User: The target is a ParE-like toxin domain-containing protein from Candidatus Uhrbacteria.

Target sequence: MKIIIASSFDRDYQKLPQELQRVADKQIELLSADLAHPSLRLKKLGGHAHTWEIRISKGYRILIEFEGSTMILYRVGPHNITRRPV

Starting antibody Fv, with heavy (HC) and light (LC) chains each numbered sequentially: VH: EVQLVESGGGLVQPGGSLRLSCEASEITSYIYRMNWVRQAPGKGLEWVSIIWYDTITYYADSVKGRFTISRDNSKNTMYLQMNSLRAEDTAVYYCARQEGVRGFDFWGQGTLVTVSS VL: QSVLTQPPSVSAAPGQKVTISCSGSSSNIGSYSVSWYQQLPGTAPKLLIYDNNKRPSGIPDRFSGSKSGTSATLGITGLQTGDEADYYCGTKDSSTNGVVFGGGTKLTVL

Here is the predicted structure of the unmutated complex.
Amino acid sequence: MKIIIASSFDRDYQKLPQELQRVADKQIELLSADLAHPSLRLKKLGGHAHTWEIRISKGYRILIEFEGSTMILYRVGPHNITRRPV
Amino acid sequence: EVQLVESGGGLVQPGGSLRLSCEASEITSYIYRMNWVRQAPGKGLEWVSIIWYDTITYYADSVKGRFTISRDNSKNTMYLQMNSLRAEDTAVYYCARQEGVRGFDFWGQGTLVTVSS
Amino acid sequence: QSVLTQPPSVSAAPGQKVTISCSGSSSNIGSYSVSWYQQLPGTAPKLLIYDNNKRPSGIPDRFSGSKSGTSATLGITGLQTGDEADYYCGTKDSSTNGVVFGGGTKLTVL
């Protein structure tokens, strides 16, 4: 599974405290190895046609779009990013 | 253990171009950030550029617009295209691997770039 | 172009202790973990300390690191002549989204 990091994700990521950056990195590595891993809690975002999310920690998420066998990570942050995913 | 080997250094005139390569001994996951770090003769370390995955790049102000970092993971190789070279670009250029936001855990031996008329 | 300040040199006798300081700001050491690098004469740098105070495999425990506020310290005890090298601190800097290094400290063991 190929992962692409969008510039919007990188902007969000750079604003995270370093400990959350480390947790995000571990979850991205897990995502690339096993999309079905239960700690990811992968789910489709309700009310949005193309947006999925994974959990990185309590209260923090990564937003994903799938394009064939490619995953595009385009947001990371507090759970309120799910209300305005872009 | 990952080993990194730089190549492509040499003597070049000001305004010239060189392309540096960094070959890894085994496949490096996209999660690892790859960096170029340079060291002018008798001077300290200066970070030059980073690539994360194949799309996210940053550059030191001193090289922006002149240098381009890229990577081809099918060949386990990272590149630094250096254009409009100046005398102050003279340095040993190291490639270095970075796991996440941690330090540089593997370094190549370096390749010397000399910019002189 | 370093915003991290290190003393240019330190010296001590074999068996003694030395500390090397690294001073930065809230945009770097204050926000991100510090790494230390040893560069023996004529060689590439080597990771000595990561995550402020952790040692990679093969680094003896006489090397230690710490961080407080916007400053970091490398400690070396039981100095040996083989420790004679240049030492660099490094960390992420939010203004460039890249790494910044200290100017380096030459350790002389006398």

Reply: The structures and binding effects are all predictions and may be mistaken.

User: Is the first trial, HC Y58F in CDR-H2, predicted to improve on the starting design?

Reply: No, it is a predicted step backward. HC Y58 packs against target D10 and hydrogen-bonds to it. Phenylalanine keeps the ring but lacks the hydroxyl, and the variant has no reliable pose, which suggests that bond matters. The starting design remains the parent sequence.

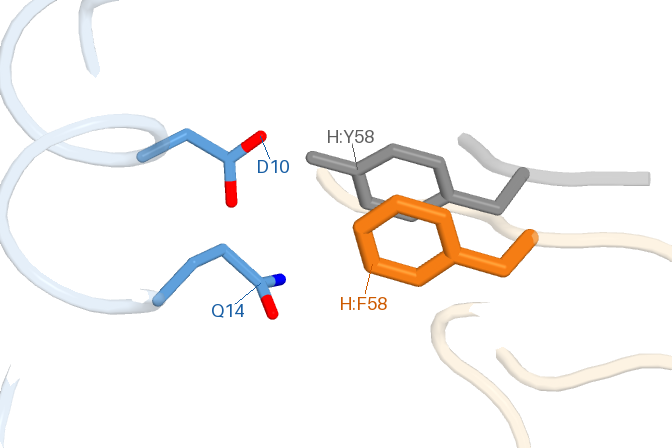
HC Y58F near target D10 and Q14, with the old side chain gray, the new one orange and target residues blue. These views use one predicted model apiece and draw its polar contacts as dashes; some don't hold up in repeat predictions, and the text doesn't count them.

User: Is binding preserved with HC Y53L and HC D54Y?

Reply: No, predicted binding is reduced. HC Y53 lies against I3 and I5 on a target strand, while HC D54 grazes target K2. The variant cannot be placed confidently. Losing either the broad ring or the negative charge near the lysine could be responsible.

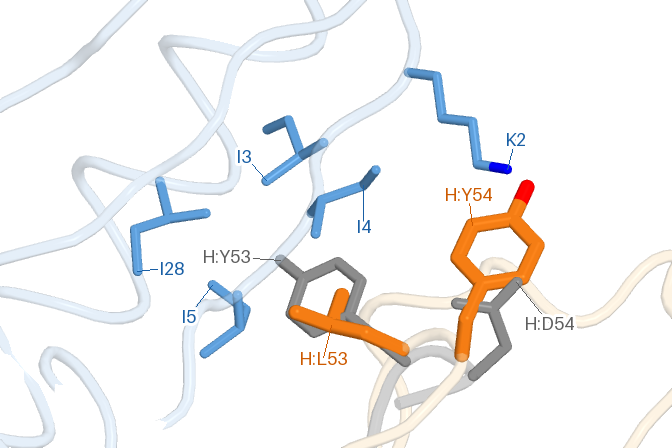
HC Y53L and D54Y overlaid on the parent's pose, near target K2, I3, I4, I5 and I28.

User: What is the net effect of HC Y53F with LC K92R?

Reply: A net loss in predicted binding, with an uncertain pose. HC Y53 loses its hydroxyl, and LC K92, which hydrogen-bonds to target Q14 from CDR-L3, gets a bulkier charged tip. Both mutations are conservative, and this trial cannot separate them.

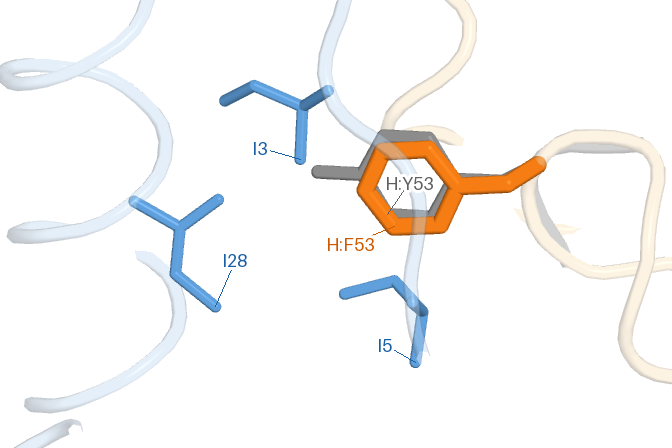
HC Y53F beside target I3, I5 and I28.

User: Does HC R102T in CDR-H3 improve on the parent sequence?

Reply: Yes, it is a predicted improvement. HC R102 puts a positive charge close to target R22. The small, neutral threonine only brushes that residue, so the gain probably comes from relieving repulsion. The mutation is carried forward.

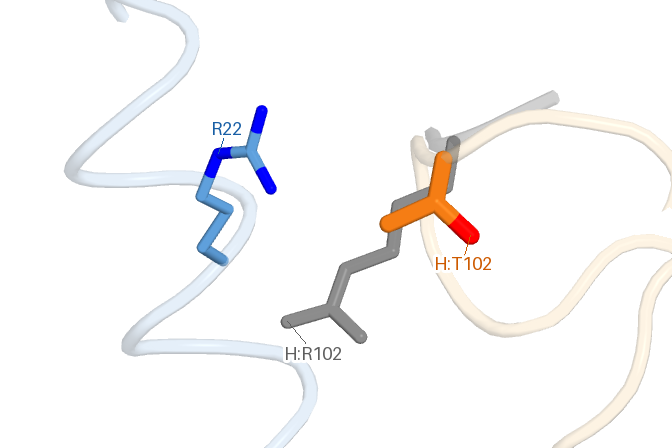
HC R102T beside target R22.

User: Does binding hold up with HC I31F in CDR-H1?

Reply: It is preserved and improved in the prediction. HC I31 rests against E29 on a target helix. Phenylalanine keeps that contact and also reaches target S32, so the larger ring plausibly covers more surface. It joins the parent sequence.

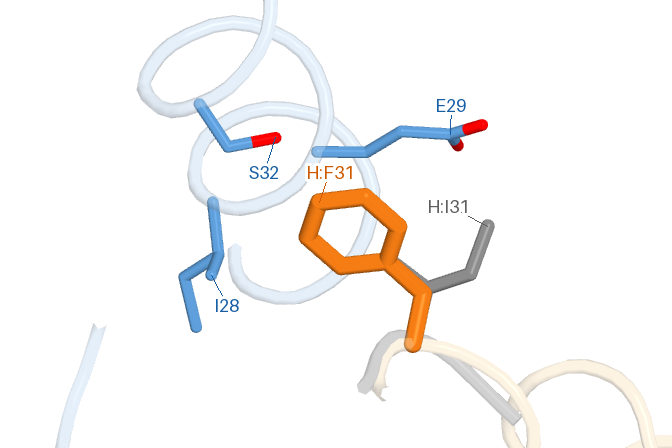
HC I31F near target I28, E29 and S32.

User: What is the net effect of HC R33L, in the same loop?

Reply: A large predicted loss. HC R33 forms a salt bridge with target D25 and a hydrogen bond with target Y13. Leucine's side chain can make neither, which likely explains why no dependable pose emerges.

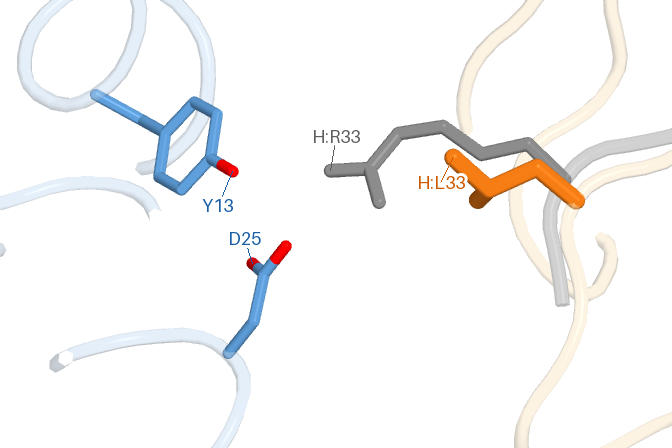
HC R33L overlaid on the parent's pose, near target Y13 and D25.

User: Is HC R33E with LC Y32F an improvement?

Reply: No, it is a large predicted step backward, without a trustworthy pose. Glutamate would face target D25 with a like charge in place of the salt bridge. LC Y32 packs against target Q18 from CDR-L1, but the effect of removing its hydroxyl is obscured, since replacing HC R33 is already so costly alone.

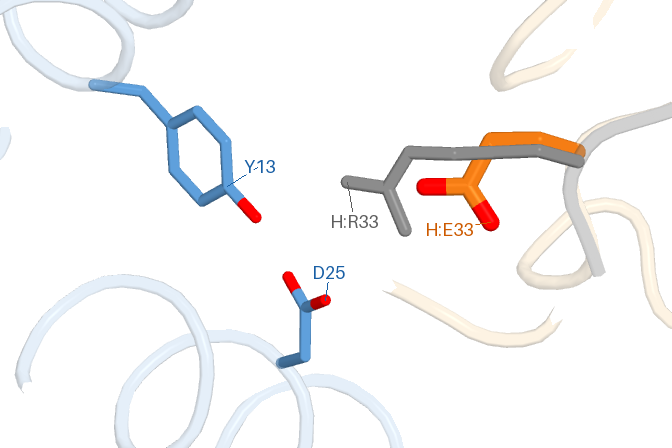
HC R33E overlaid on the parent's pose, near target Y13 and D25.

User: Is binding preserved with HC D54E and HC I56V?

Reply: Preserved and improved, according to the prediction. Where HC D54 only skims target K2, the longer glutamate forms a salt bridge. HC V56 packs against target I5 and D10 as isoleucine does. The bridge is a plausible explanation, but neither mutation is tested alone. Both are kept.

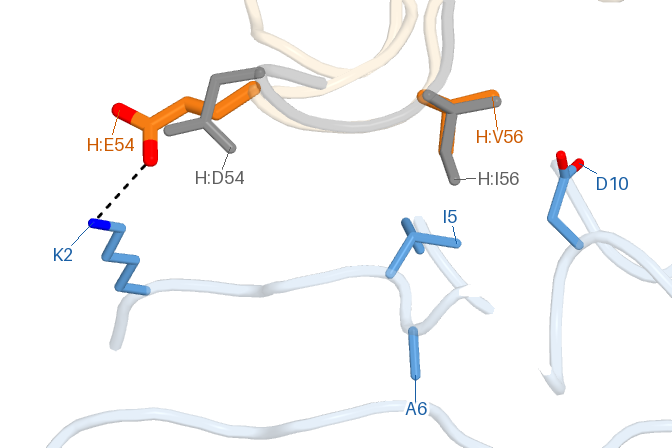
HC D54E and I56V near target K2, I5, A6 and D10.

User: What is the net effect of LC V99I in CDR-L3?

Reply: No net effect is predicted. Neither side chain makes lasting contact with the target. Elsewhere, LC K92 gains a hydrogen bond to target Q21 while the HC V101 backbone loses its bond to target Q18, and these may offset each other. The parent sequence stays.

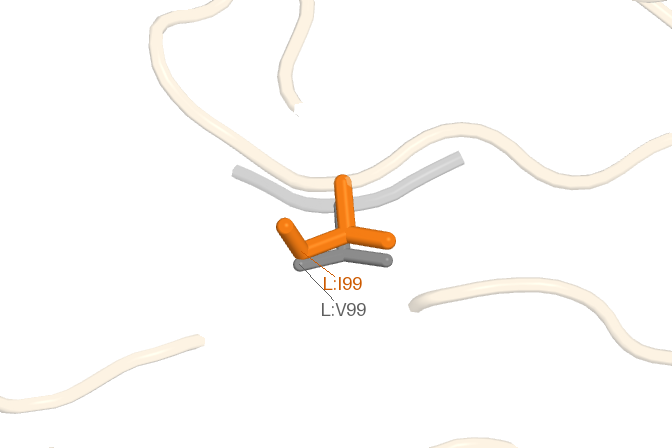
LC V99I, with no target residue close enough to draw.

User: Does HC F31Y improve on the parent sequence?

Reply: No, they are predicted to be roughly equal. In the current parent, HC F31 lies against target D25 and E29. Tyrosine retains the E29 packing, and its hydroxyl finds no hydrogen-bond partner on the target. Phenylalanine stays.

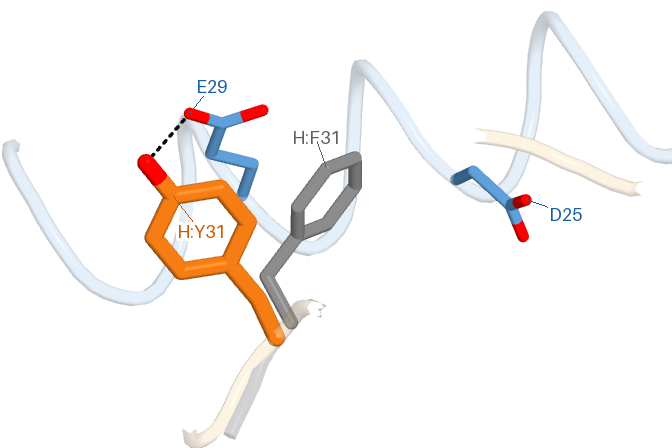
HC F31Y beside target D25 and E29.

User: Is binding preserved with LC S31K in CDR-L1?

Reply: Yes, predicted binding is essentially preserved. Serine and lysine both make only glancing contact with target Q18, so the added charge seems to have little to work with. The mutation is not adopted.

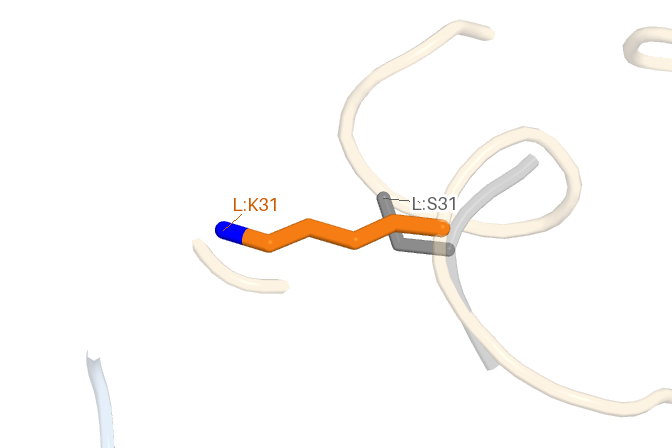
LC S31K, with no target residue near enough to show.

User: What is the net effect of LC Y32E?

Reply: A net loss in predicted binding. Glutamate trades the ring's packing on target Q18 for a hydrogen bond to it, and the HC V101 backbone bond to that glutamine disappears. An exposed hydrogen bond competes with water and may be worth less than the ring's broad contact.

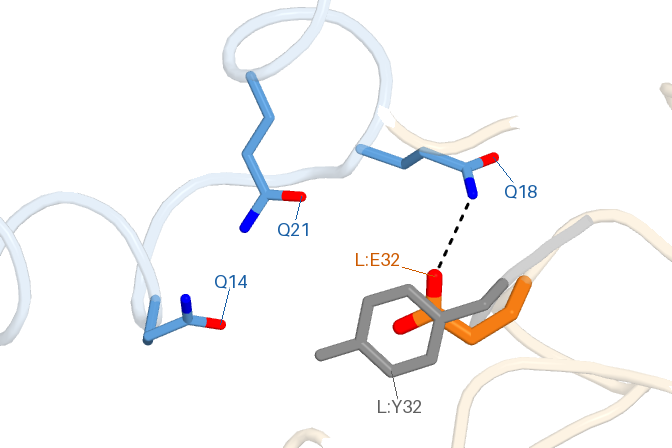
LC Y32E near target Q14, Q18 and Q21.

User: Is the combination of HC E99K, HC V101I and LC V99I an improvement?

Reply: Yes, a predicted improvement, and all three are carried forward. In CDR-H3, HC V101 packs against target Q18 and R22, with a backbone hydrogen bond to Q18. Isoleucine lacks that bond and packs against target Q18 and Q21, while LC K92 gains a hydrogen bond to Q21. Neither HC 99 nor LC 99 touches the target steadily, before or after. LC V99I alone is neutral, which hints at a role for the HC mutations, but the contacts do not settle the cause.

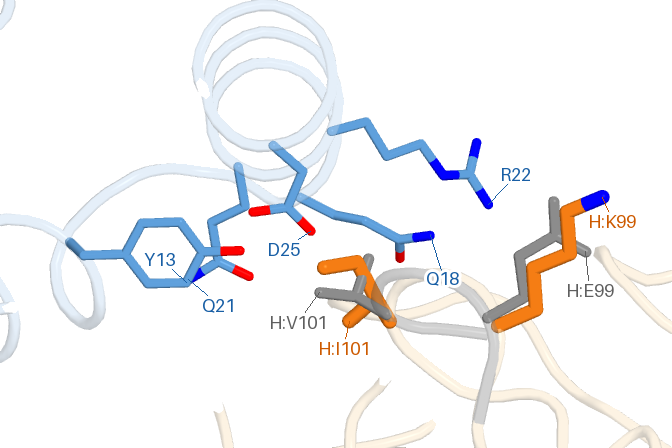
HC V101I and E99K, with target Y13, Q18, Q21, R22 and D25.

User: Does binding hold up with LC K92Y?

Reply: No, predicted binding is sharply reduced, and the pose becomes uncertain. LC K92 now donates hydrogen bonds to target Q14 and Q21. A rigid, uncharged ring probably cannot reach between these glutamines as the flexible lysine does.

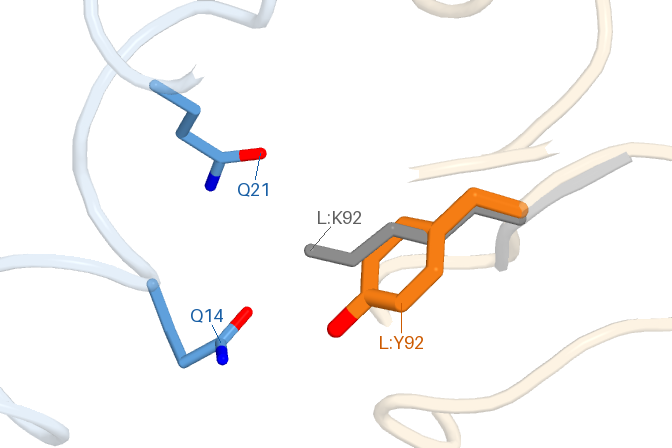
LC K92Y overlaid on the parent's pose, near target Q14 and Q21.

User: What is the net effect of HC R33V with LC N97S?

Reply: A large predicted loss, with no convincing pose. Valine cannot supply arginine's bonds to target Y13 and D25, consistent with the other replacements of HC R33. Serine might also weaken the packing of LC N97 on target Q14, but its share is unknown.

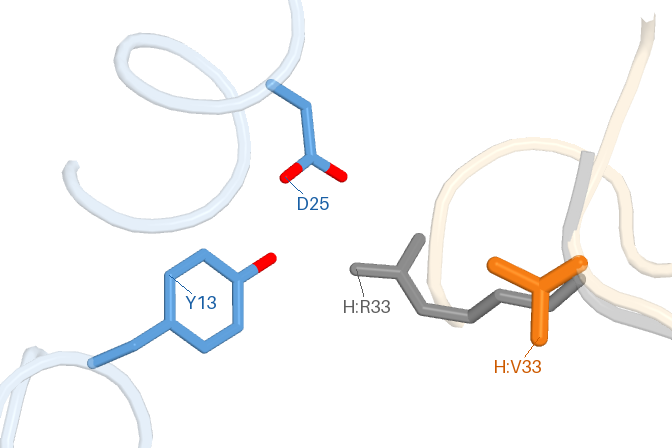
HC R33V overlaid on the parent's pose, near target Y13 and D25.

User: Is LC S31K an improvement on the updated parent sequence?

Reply: No, it is again predicted to be roughly equal. Either side chain just skims target Q18, so serine stays.

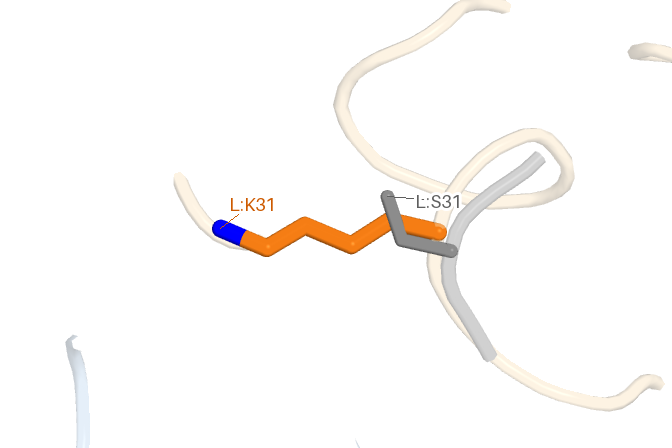
LC S31K in the updated parent, with no target residue close enough to draw.

User: Is binding preserved with HC G103E in CDR-H3?

Reply: Yes, essentially preserved in the prediction. Neither residue engages the target steadily. HC V56 loses its packing on target D10, at no evident cost. The parent sequence is unchanged.

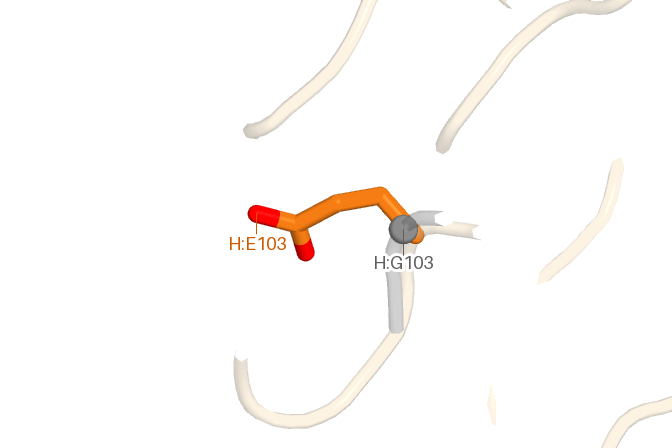
HC G103E, with no target residue near enough to show.

User: What is the net effect of HC F31Y with LC Y32K?

Reply: A net loss in predicted binding. HC Y31 keeps the packing on target E29 but not D25. LC K32 only grazes target Q18, where tyrosine packs against it, and LC K92 loses its bond to target Q21. Since HC F31Y alone is neutral in an earlier parent, losing the LC ring is the likelier cause.

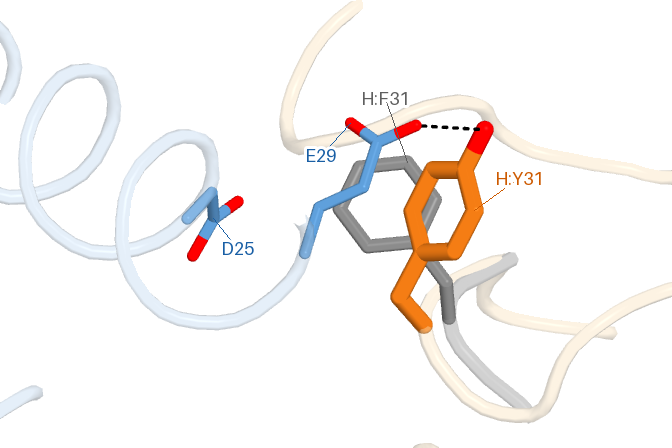
HC F31Y near target D25 and E29.

User: Which design is best overall, and what does this target want from a binder?

Reply: The best carries HC I31F, D54E, I56V, E99K, V101I and R102T, plus LC V99I. It is predicted to bind far better than the starting design, with a confidently modelled interface.

Final sequence: VH: EVQLVESGGGLVQPGGSLRLSCEASEITSYFYRMNWVRQAPGKGLEWVSIIWYETVTYYADSVKGRFTISRDNSKNTMYLQMNSLRAEDTAVYYCARQKGITGFDFWGQGTLVTVSS VL: QSVLTQPPSVSAAPGQKVTISCSGSSSNIGSYSVSWYQQLPGTAPKLLIYDNNKRPSGIPDRFSGSKSGTSATLGITGLQTGDEADYYCGTKDSSTNGIVFGGGTKLTVL

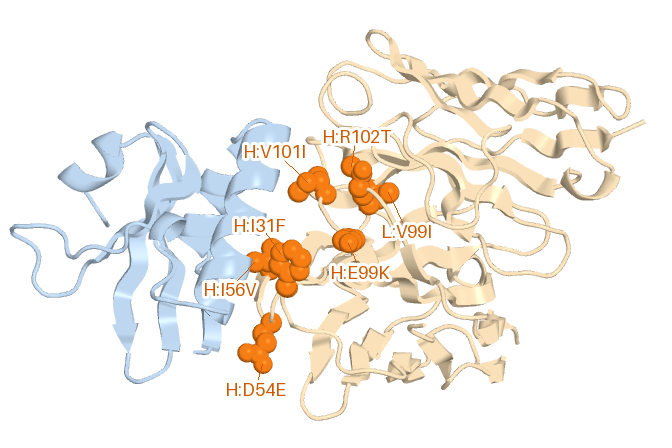
The final complex, with the target pale blue, the binder pale orange and side chains that differ from the start as orange spheres.

On the target's helices, the predictions favor arginine at HC 33 for target D25 and Y13, tyrosine at HC 58 for target D10, and lysine at LC 92 for target Q14 and Q21. They also favor aromatic rings at HC 31 against target E29 and at LC 32 against target Q18, with a branched hydrophobic residue at HC 101 beside target Q18 and Q21.

Along the target strand, the best design has tyrosine at HC 53 on target I3 and I5, valine at HC 56 on target I5, and glutamate at HC 54 reaching target K2, though these choices are only tested in combinations. Other modelled contacts are never varied: HC W52 packs on target Y13 and D25, HC T55 bonds to the target I5 backbone, LC S33 bonds to target Q18 and R22, and LC D51 forms a salt bridge with target R22.

The predictions argue against replacing HC R33, removing the HC Y58 hydroxyl, putting tyrosine at LC 92, or trading the LC Y32 ring for a charged side chain. Beside target R22, they favor a small, neutral residue at HC 102 over a positively charged one.